# Antibody side-chain swaps against an acyl carrier protein

The target is an acyl carrier protein from Streptomycetaceae: MTDTDHEALIRLVCQVVRLMAPQQPRAVRPADRLVGDLGFHSLALVEMSFTLEGLFSLDEMAMEDARRIVRVQDIADLVREAIEEGAGQMPSDDDLSDLAERYGTVWEPVS

The starting antibody Fv (heavy chain H: and light chain L:, each numbered sequentially; target residues carry no prefix): VH: EVQLVESGGGLVQPKGSLKLSCAASGFRFRFYGMNWVRQAPGKGLEWVARIWMGPPGPVTYYADSVKDRFTISRDDSQSMLYLQMNNLKTEDTAMYYCVRMLFDYWGQGTSVTVSS VL: DIQMTQSPASLSASVGETVTITCRASGNIGKFLAWFQQKQGKSPQLLVYNDPFPIDGVPSRFSGSGSGTQYSLKINSLQPEDFGSYYCQHIKINPTTFGGGTKLEIK

A model of the two together, with the target as the first chain:
Amino acid sequence: MTDTDHEALIRLVCQVVRLMAPQQPRAVRPADRLVGDLGFHSLALVEMSFTLEGLFSLDEMAMEDARRIVRVQDIADLVREAIEEGAGQMPSDDDLSDLAERYGTVWEPVS
Amino acid sequence: EVQLVESGGGLVQPKGSLKLSCAASGFRFRFYGMNWVRQAPGKGLEWVARIWMGPPGPVTYYADSVKDRFTISRDDSQSMLYLQMNNLKTEDTAMYYCVRMLFDYWGQGTSVTVSS
Amino acid sequence: DIQMTQSPASLSASVGETVTITCRASGNIGKFLAWFQQKQGKSPQLLVYNDPFPIDGVPSRFSGSGSGTQYSLKINSLQPEDFGSYYCQHIKINPTTFGGGTKLEIK
Repeated sequence: MTDTDHEALIRLVCQVVRLMAPQQPRAVRPADRLVGDLGFHSLALVEMSFTLEGLFSLDEMAMEDARRIVRVQDIADLVREAIEEGAGQMPSDDDLSDLAERYGTVWEPVS
Repeated sequence: EVQLVESGGGLVQPKGSLKLSCAASGFRFRFYGMNWVRQAPGKGLEWVARIWMGPPGPVTYYADSVKDRFTISRDDSQSMLYLQMNNLKTEDTAMYYCVRMLFDYWGQGTSVTVSS
Repeated sequence: DIQMTQSPASLSASVGETVTITCRASGNIGKFLAWFQQKQGKSPQLLVYNDPFPIDGVPSRFSGSGSGTQYSLKINSLQPEDFGSYYCQHIKINPTTFGGGTKLEIK
């Protein structure tokens, strides 16, 4: 994966996490902590894990991998590794539009 | 208001088949994973199957006790969840509950009795 | 597969008492645990996840705690409507499993 593709993945993950964050933040950064900065409680974390697995076509996320996930960047790293190993793929624009609609909004691609 | 209404239960003989339905309303069904959970008379709760939304298509999971005999499916255009139960055993006798994604909403259940 | 060992199997208590129900997981479940109440003849209802965030319609006297393999549901100042059966469940790992249940009865 090129550096440009990796940066695009990080931005995508930040946008997806923003949709799911309980506190509805204006922006999400790679360094933001899921629990401490974004307010993800247990329900929101479980919902996010299933959503990410579906969105990126990942195998069921191992509990050990979930424990290492503290920041948004950690999600991007997990997804990158899965895609590089052929065990995941980038979502389509239709997939992202469906996700946004689930949260009552319209998907706004990063230009 | 979220509502889940199960139907299709009844009396069936061992090795028979039955298809359960769950009508969902009050939420945007196509965006939620769903579960079936059962409870044998006088016993505890047992998770049966899960169907999760995901590209390129839905992902399904089953308890070992029902794997290869039961099939969970959904029709998002009609907001319906299904459980096809084949090769039924007396051990499958239970109340079957339709349950939303993270177990936050439960239907009232439909009763299945597998008996000679 | 993760097994949930719930204790006690039954419990007698009086209105106004505080009770604790426990669940032990056979492996680490990452705090992804839920507690349910089932009144006789009714469907189970979600009470709490294992976190401090309240669930709409559930009284604050119900609280979950724990980490790793050990989890507890605490019910402060029991009310008449609290008697019934209680179940824990680990909710992320497939297959998801429930504890054996605890029947809470009026003393």

Every structure and binding outcome here is a computed prediction, not a measurement.

## Design 1

Q: H:Arg50 in CDR-H2 grazes Phe50, while L:Lys92 in CDR-L3 rests against Val46 and Phe50 and forms a salt bridge with Glu53. Do H:R50L and L:K92R impair binding?

A: Yes, predicted binding is impaired, and the starting design remains the incumbent. No reliable pose emerges. Arginine keeps the lysine's charge whereas leucine removes a charge, but either swap could be responsible.

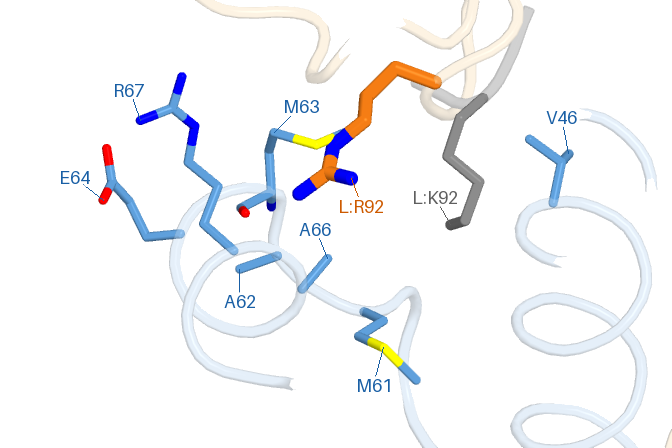
L:K92R overlaid on the incumbent's pose near Val46, Met63 and Arg67, with the old side chain gray, the new one orange and target residues blue. Here and below, any dashes link polar atoms that lie close in one sampled model; the discussion ignores those that don't recur across predictions.

## Design 2

Q: H:Leu102 in CDR-H3 lies against Glu47 and Phe50. Would H:L102I be preferred over the incumbent?

A: No; neither is predicted to bind better, so leucine stays. Isoleucine meets Leu43 and Val46 instead, apparently trading one patch of packing for a comparable one.

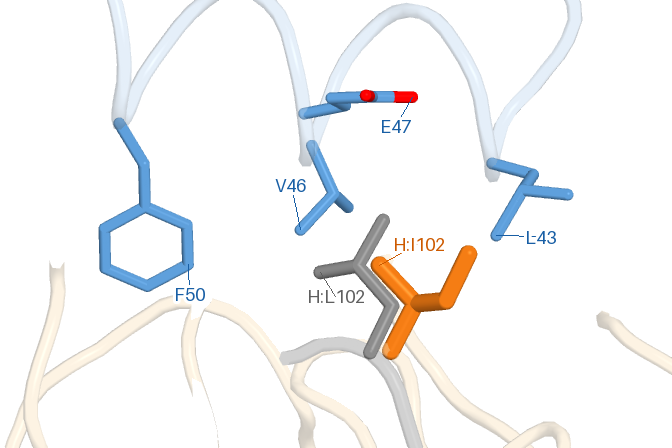
H:L102I beside Leu43, Val46, Glu47 and Phe50.

## Design 3

Q: H:Arg50 makes only glancing contact with the target's Phe50. Does H:R50F make the association less stable?

A: Yes, the modelled association is less stable, and the swap is dropped. The variant has no dependable pose. Arginine seems to matter here, though its slight contact does not explain why.

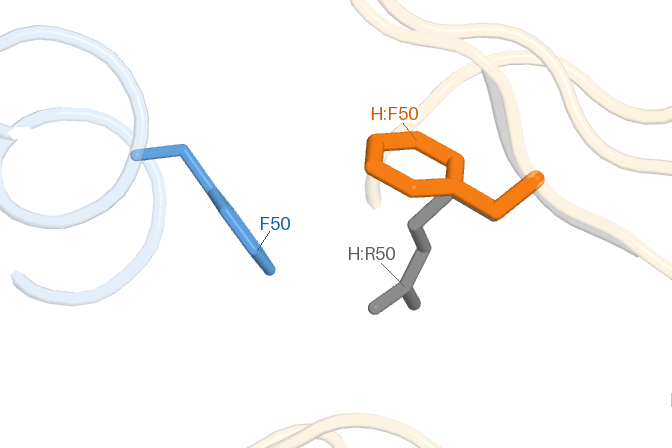
H:R50F overlaid on the incumbent's pose beside the target's Phe50.

## Design 4

Q: H:Phe31 in CDR-H1 contacts Asp98, Glu101 and Arg102, and its backbone hydrogen-bonds to Arg102. H:Arg50 brushes Phe50. Is binding preserved with H:F31M and H:R50H?

A: No, predicted binding is reduced, and neither swap is kept. The pose is uncertain. Flexible methionine may pack less well than a ring, but losing H:Arg50 could be enough.

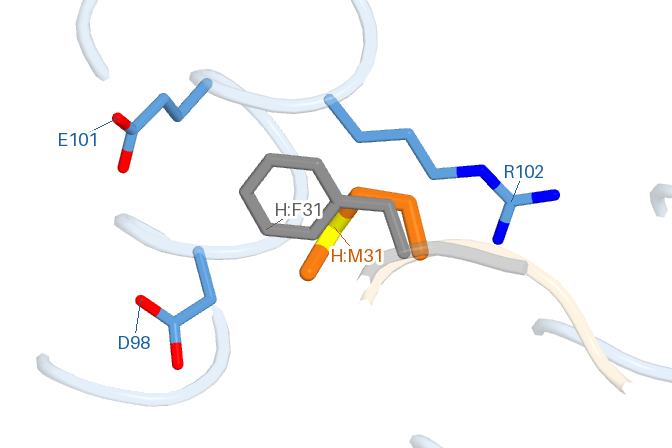
H:F31M overlaid on the incumbent's pose near Asp98, Glu101 and Arg102.

## Design 5

Q: L:Lys92 touches Val46 and Phe50 and pairs with Glu53. True or false: with L:K92S, the antibody no longer binds as well as the incumbent?

A: True, it is predicted to bind less well, so lysine stays. No clear pose is found. Short, neutral serine probably replaces neither the salt bridge nor the packing of lysine's long hydrocarbon stem.

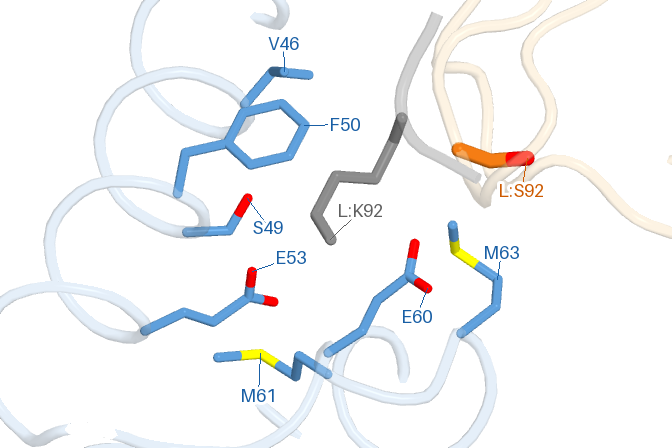
L:K92S overlaid on the incumbent's pose near Val46, Phe50 and Glu53.

## Design 6

Q: In CDR-L2, L:Asp51 hydrogen-bonds to Ser42's side chain and backbone, and L:Phe53 leans on His41. Are L:D51P and L:F53T expected to increase affinity?

A: No; a decrease is expected, and both are discarded. The antibody cannot be placed confidently. Proline lacks aspartate's hydrogen-bonding side chain and threonine lacks the aromatic ring, so either loss may contribute.

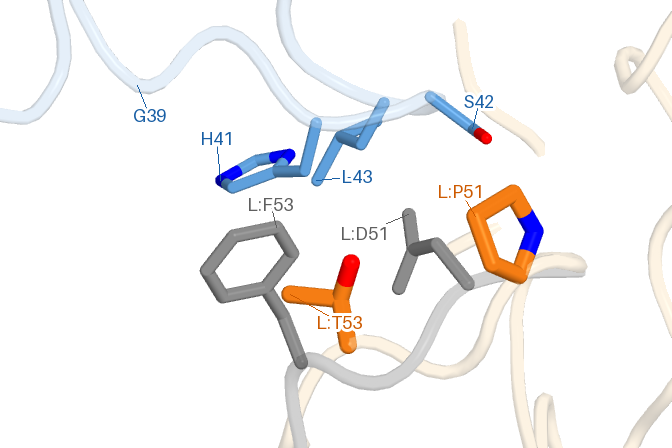
L:D51P and L:F53T overlaid on the incumbent's pose near His41, Ser42 and Leu43.

## Design 7

Q: H:Met53 in CDR-H2 skims Gly54, and the framework residue L:Tyr49 sits against Leu43. Do H:M53L and L:Y49D impair binding?

A: Yes, computed binding is impaired, and the incumbent stands. The new contacts are unresolved. A carboxylate would probably suit hydrophobic Leu43 poorly, although the heavy-chain swap may also matter.

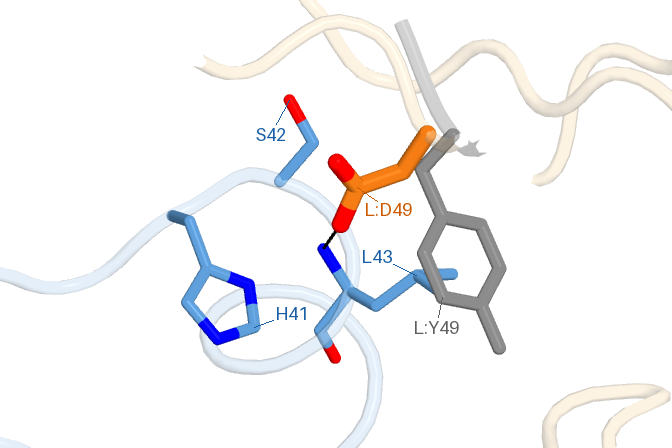
L:Y49D near His41, Ser42 and Leu43.

## Design 8

Q: H:Arg30 in CDR-H1 forms salt bridges with Asp98 and Glu101, and L:Asp51 hydrogen-bonds to Ser42. Would a variant with H:R30L and L:D51N be preferred?

A: No, the incumbent is predicted to bind better and stays. No trustworthy pose appears. Leucine cannot form salt bridges, and asparagine may alter the bonding to Ser42; their effects cannot be separated.

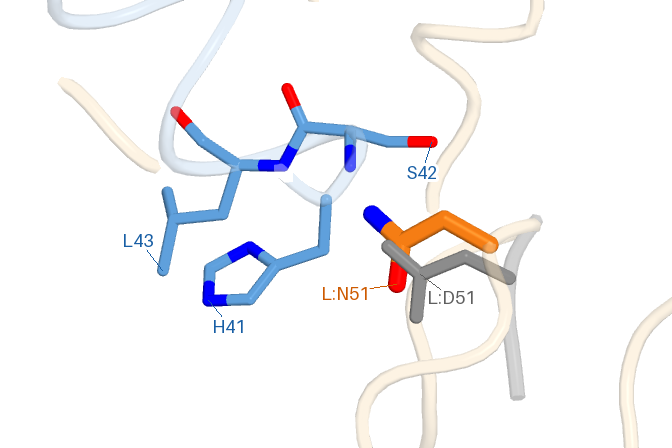
L:D51N overlaid on the incumbent's pose near His41, Ser42 and Leu43.

## Design 9

Q: L:Ile29 in CDR-L1 just reaches Met63, and L:Ile91 in CDR-L3 rests on Val46. Do L:I29E and L:I91L make the association less stable?

A: No, the modelled association becomes far more stable, and this design becomes the incumbent. The pose shifts, with L:Leu91 against Phe50. In CDR-H2, the H:Gly54 backbone gains a hydrogen bond to Arg102, H:Pro55 meets Leu99, and H:Pro56 meets the target's Gly54. Packing is lost between H:Phe31 and Asp98, L:Phe53 and His41, and L:Lys92 and Phe50.

L:Glu29 lies near Glu60, normally an unfavorable pairing of like charges. The gain may therefore come from the overall reseating, and neither swap can be credited alone.

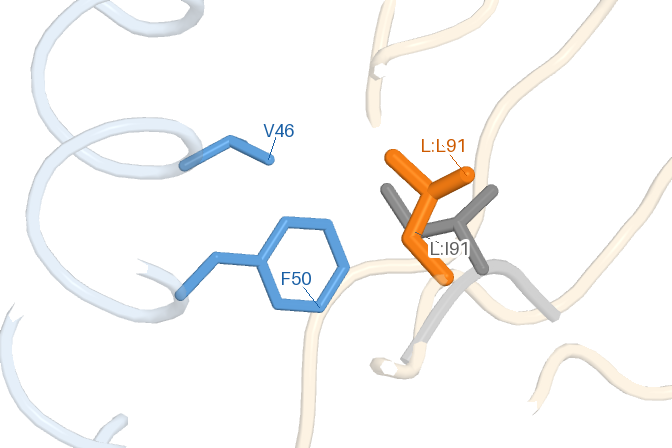
L:I91L beside Val46 and Phe50, with the previous binder overlaid on the new pose.

## Design 10

Q: H:Pro56 now sits against the target's Gly54. Is binding preserved with H:P56N?

A: No, predicted binding is greatly reduced, so proline stays. No convincing pose remains. Proline's ring plausibly stiffens the loop and fits closely against glycine, which has no side chain.

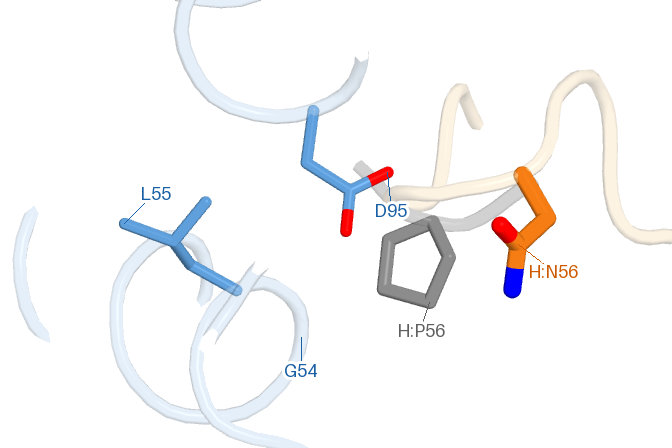
H:P56N near the target's Gly54, Leu55 and Asp95.

## Design 11

Q: H:Arg28 in CDR-H1 hydrogen-bonds to the backbones of Glu101 and Arg102, and L:Glu29 lies near Glu60. True or false: with H:R28T and L:E29A, binding falls short of the incumbent's?

A: True, predicted binding is far weaker, and both are dropped. The pose is unresolved. Threonine is probably too short for arginine's hydrogen bonds. Alanine should remove any repulsion from Glu60, but might also undo something useful in the light-chain loop.

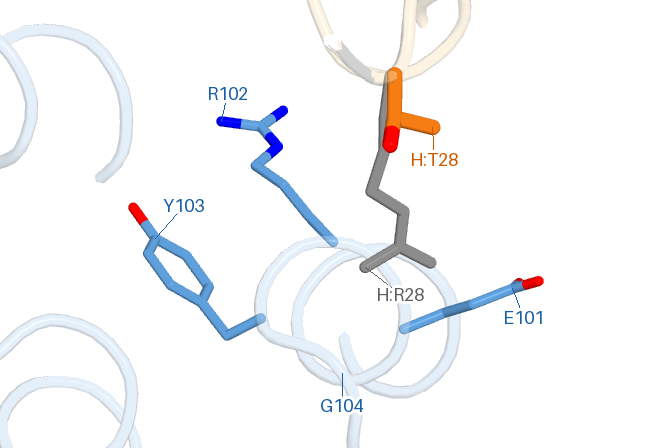
H:R28T overlaid on the incumbent's pose near Glu101, Arg102 and Tyr103.

## Design 12

Q: H:Pro56 nestles against the target's Gly54. Is H:P56K expected to increase affinity?

A: No; a large decrease is expected, and the incumbent holds. There is no reliable pose. Both asparagine and lysine fare badly here, suggesting that proline's shape or rigidity matters.

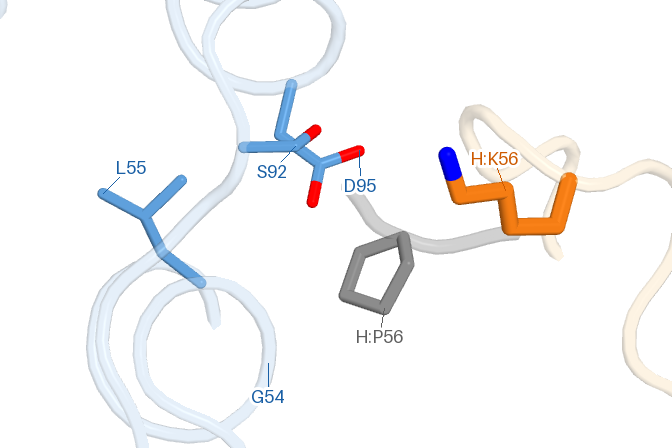
H:P56K overlaid on the incumbent's pose near Gly54, Leu55 and Asp95.

## Design 13

Q: H:Arg28 bonds to the backbones of Glu101 and Arg102. H:Pro55 touches Asp95 and Leu99 and shares a backbone-to-backbone hydrogen bond with Leu55. Do H:R28N and H:P55S impair binding?

A: Yes, predicted binding is impaired, and neither is kept. H:Asn28 makes no lasting contact, while the H:Ser55 backbone bonds to Asp95.

The pose shifts, bringing H:Phe31 onto Asp98, H:Trp52 onto Glu53 and H:Met53 onto Thr51, and parting L:Glu29 from Glu60. However, H:Gly54 loses its bond to Arg102 and H:Pro56 leaves Gly54. The gains apparently do not cover the losses.

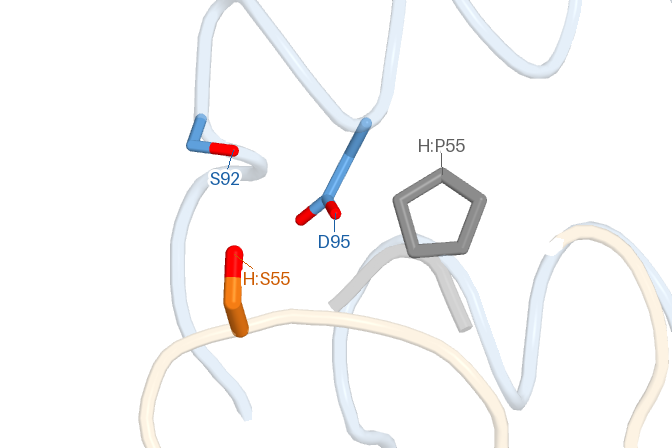
H:P55S near Ser92 and Asp95, with the incumbent overlaid on the new pose.

## Design 14

Q: H:Pro55 bonds through its backbone to Leu55 and lies against Asp95 and Leu99. Would H:P55D be preferred?

A: No, the incumbent is predicted to bind far better and is retained. The variant finds no clear pose. Aspartate would put negative charge beside acidic Asp95 and hydrophobic Leu99, and may also loosen the loop.

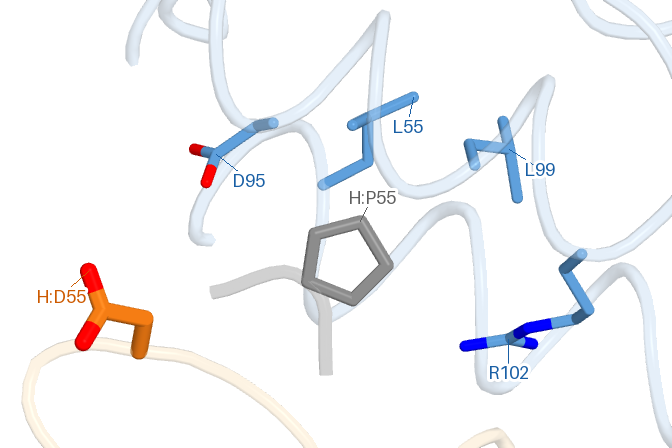
H:P55D overlaid on the incumbent's pose near Leu55, Asp95 and Leu99.

## Design 15

Q: H:Phe31 rests against Glu101 and Arg102. Does H:F31W make the association less stable?

A: No, the computed association becomes more stable, making this the incumbent. H:Trp31 reaches Gln24 and Tyr103, and its backbone bonds to Arg102.

As the pose shifts, H:Arg30 and H:Met53 settle against Arg102, and the H:Gly57 backbone bonds to Asp98. H:Arg28 loses its bond to the Arg102 backbone, L:Phe32 leaves Ser49, and L:Tyr49 leaves Ser42. The larger ring probably helps by covering surface beyond phenylalanine's reach.

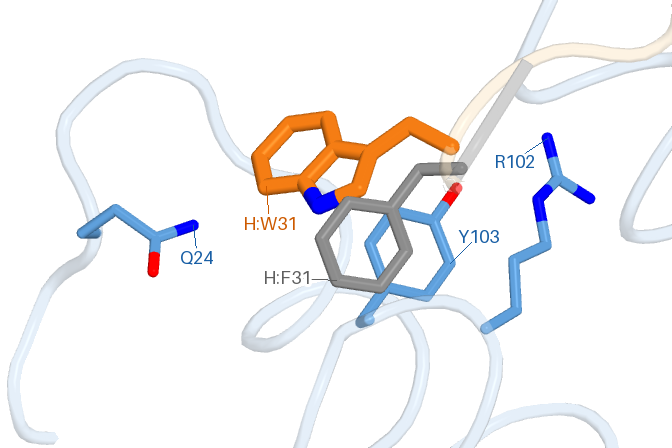
H:F31W near Gln24, Arg102 and Tyr103, with the previous binder overlaid on the new pose.

## Design 16

Q: H:Trp31 engages Gln24, Tyr103 and Arg102, while L:Lys92 now only brushes Phe50 and Glu60. Is binding preserved with H:W31F and L:K92S?

A: No, predicted binding is greatly reduced, and both are rejected. H:Phe31 returns to Glu101 and Arg102, L:Ser92 hydrogen-bonds to Glu60, and L:Phe32 regains Ser49. H:Arg30 and H:Met53 come off Arg102, and H:Gly57 loses its bond to Asp98. Removing tryptophan likely explains part of the drop, and serine, unfavorable alone in design 5, may add to it.

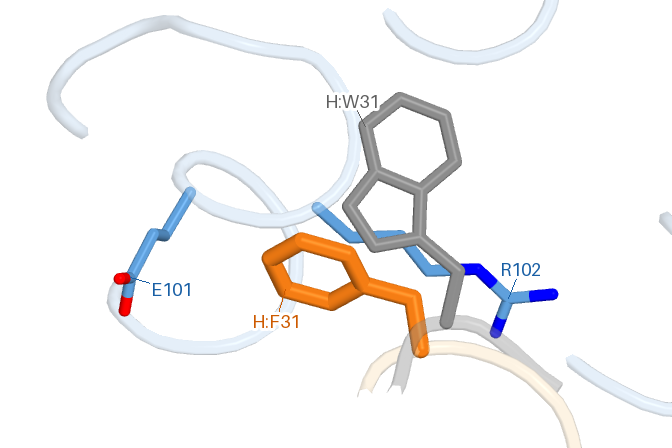
H:W31F near Glu101 and Arg102, with the incumbent overlaid on the new pose.

## What the predictions favor

Design 15 is the best overall, with far better predicted binding than the start and a moderately confident modelled interface. It carries H:F31W, L:I29E and L:I91L: VH: EVQLVESGGGLVQPKGSLKLSCAASGFRFRWYGMNWVRQAPGKGLEWVARIWMGPPGPVTYYADSVKDRFTISRDDSQSMLYLQMNNLKTEDTAMYYCVRMLFDYWGQGTSVTVSS VL: DIQMTQSPASLSASVGETVTITCRASGNEGKFLAWFQQKQGKSPQLLVYNDPFPIDGVPSRFSGSGSGTQYSLKINSLQPEDFGSYYCQHLKINPTTFGGGTKLEIK

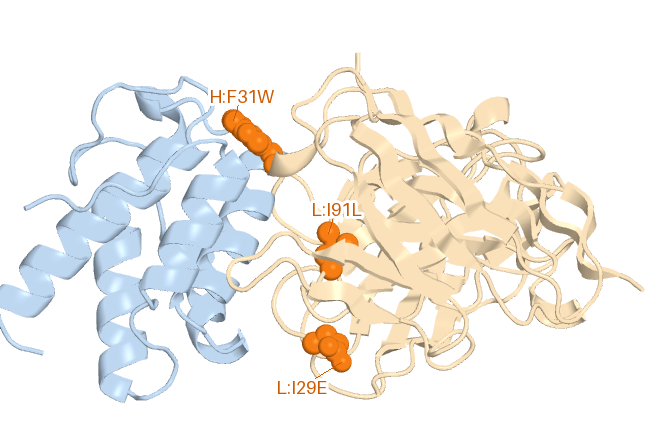
The final complex, with the target pale blue, the binder pale orange and side chains that differ from the start as orange spheres.

Along the target helix bearing Leu43, Val46 and Phe50, the predictions favor hydrophobic and aromatic cover. H:Trp52, H:Leu102, L:Phe32, L:Leu91 and L:Ile93 surround Phe50, while L:Tyr49 and L:Phe53 meet Val46. Isoleucine is tolerated in place of H:Leu102 in the starting design, and L:Leu91 is supported only together with L:Glu29. An acidic side chain, L:Asp51, pairs with Arg67.

Around Leu99, Arg102 and Tyr103, they favor a large aromatic at H:Trp31 and a proline-rich CDR-H2. H:Pro55 fits against Leu55, Asp95 and Leu99, H:Pro56 covers Gly54, and the flanking glycines supply backbone hydrogen bonds.

They disfavor polar or charged replacements for those prolines, phenylalanine in place of H:Arg50, and serine in place of L:Lys92. Less certainly, since the evidence comes from paired swaps, they also advise against giving up H:Arg28, H:Arg30, L:Tyr49, L:Asp51 or L:Phe53.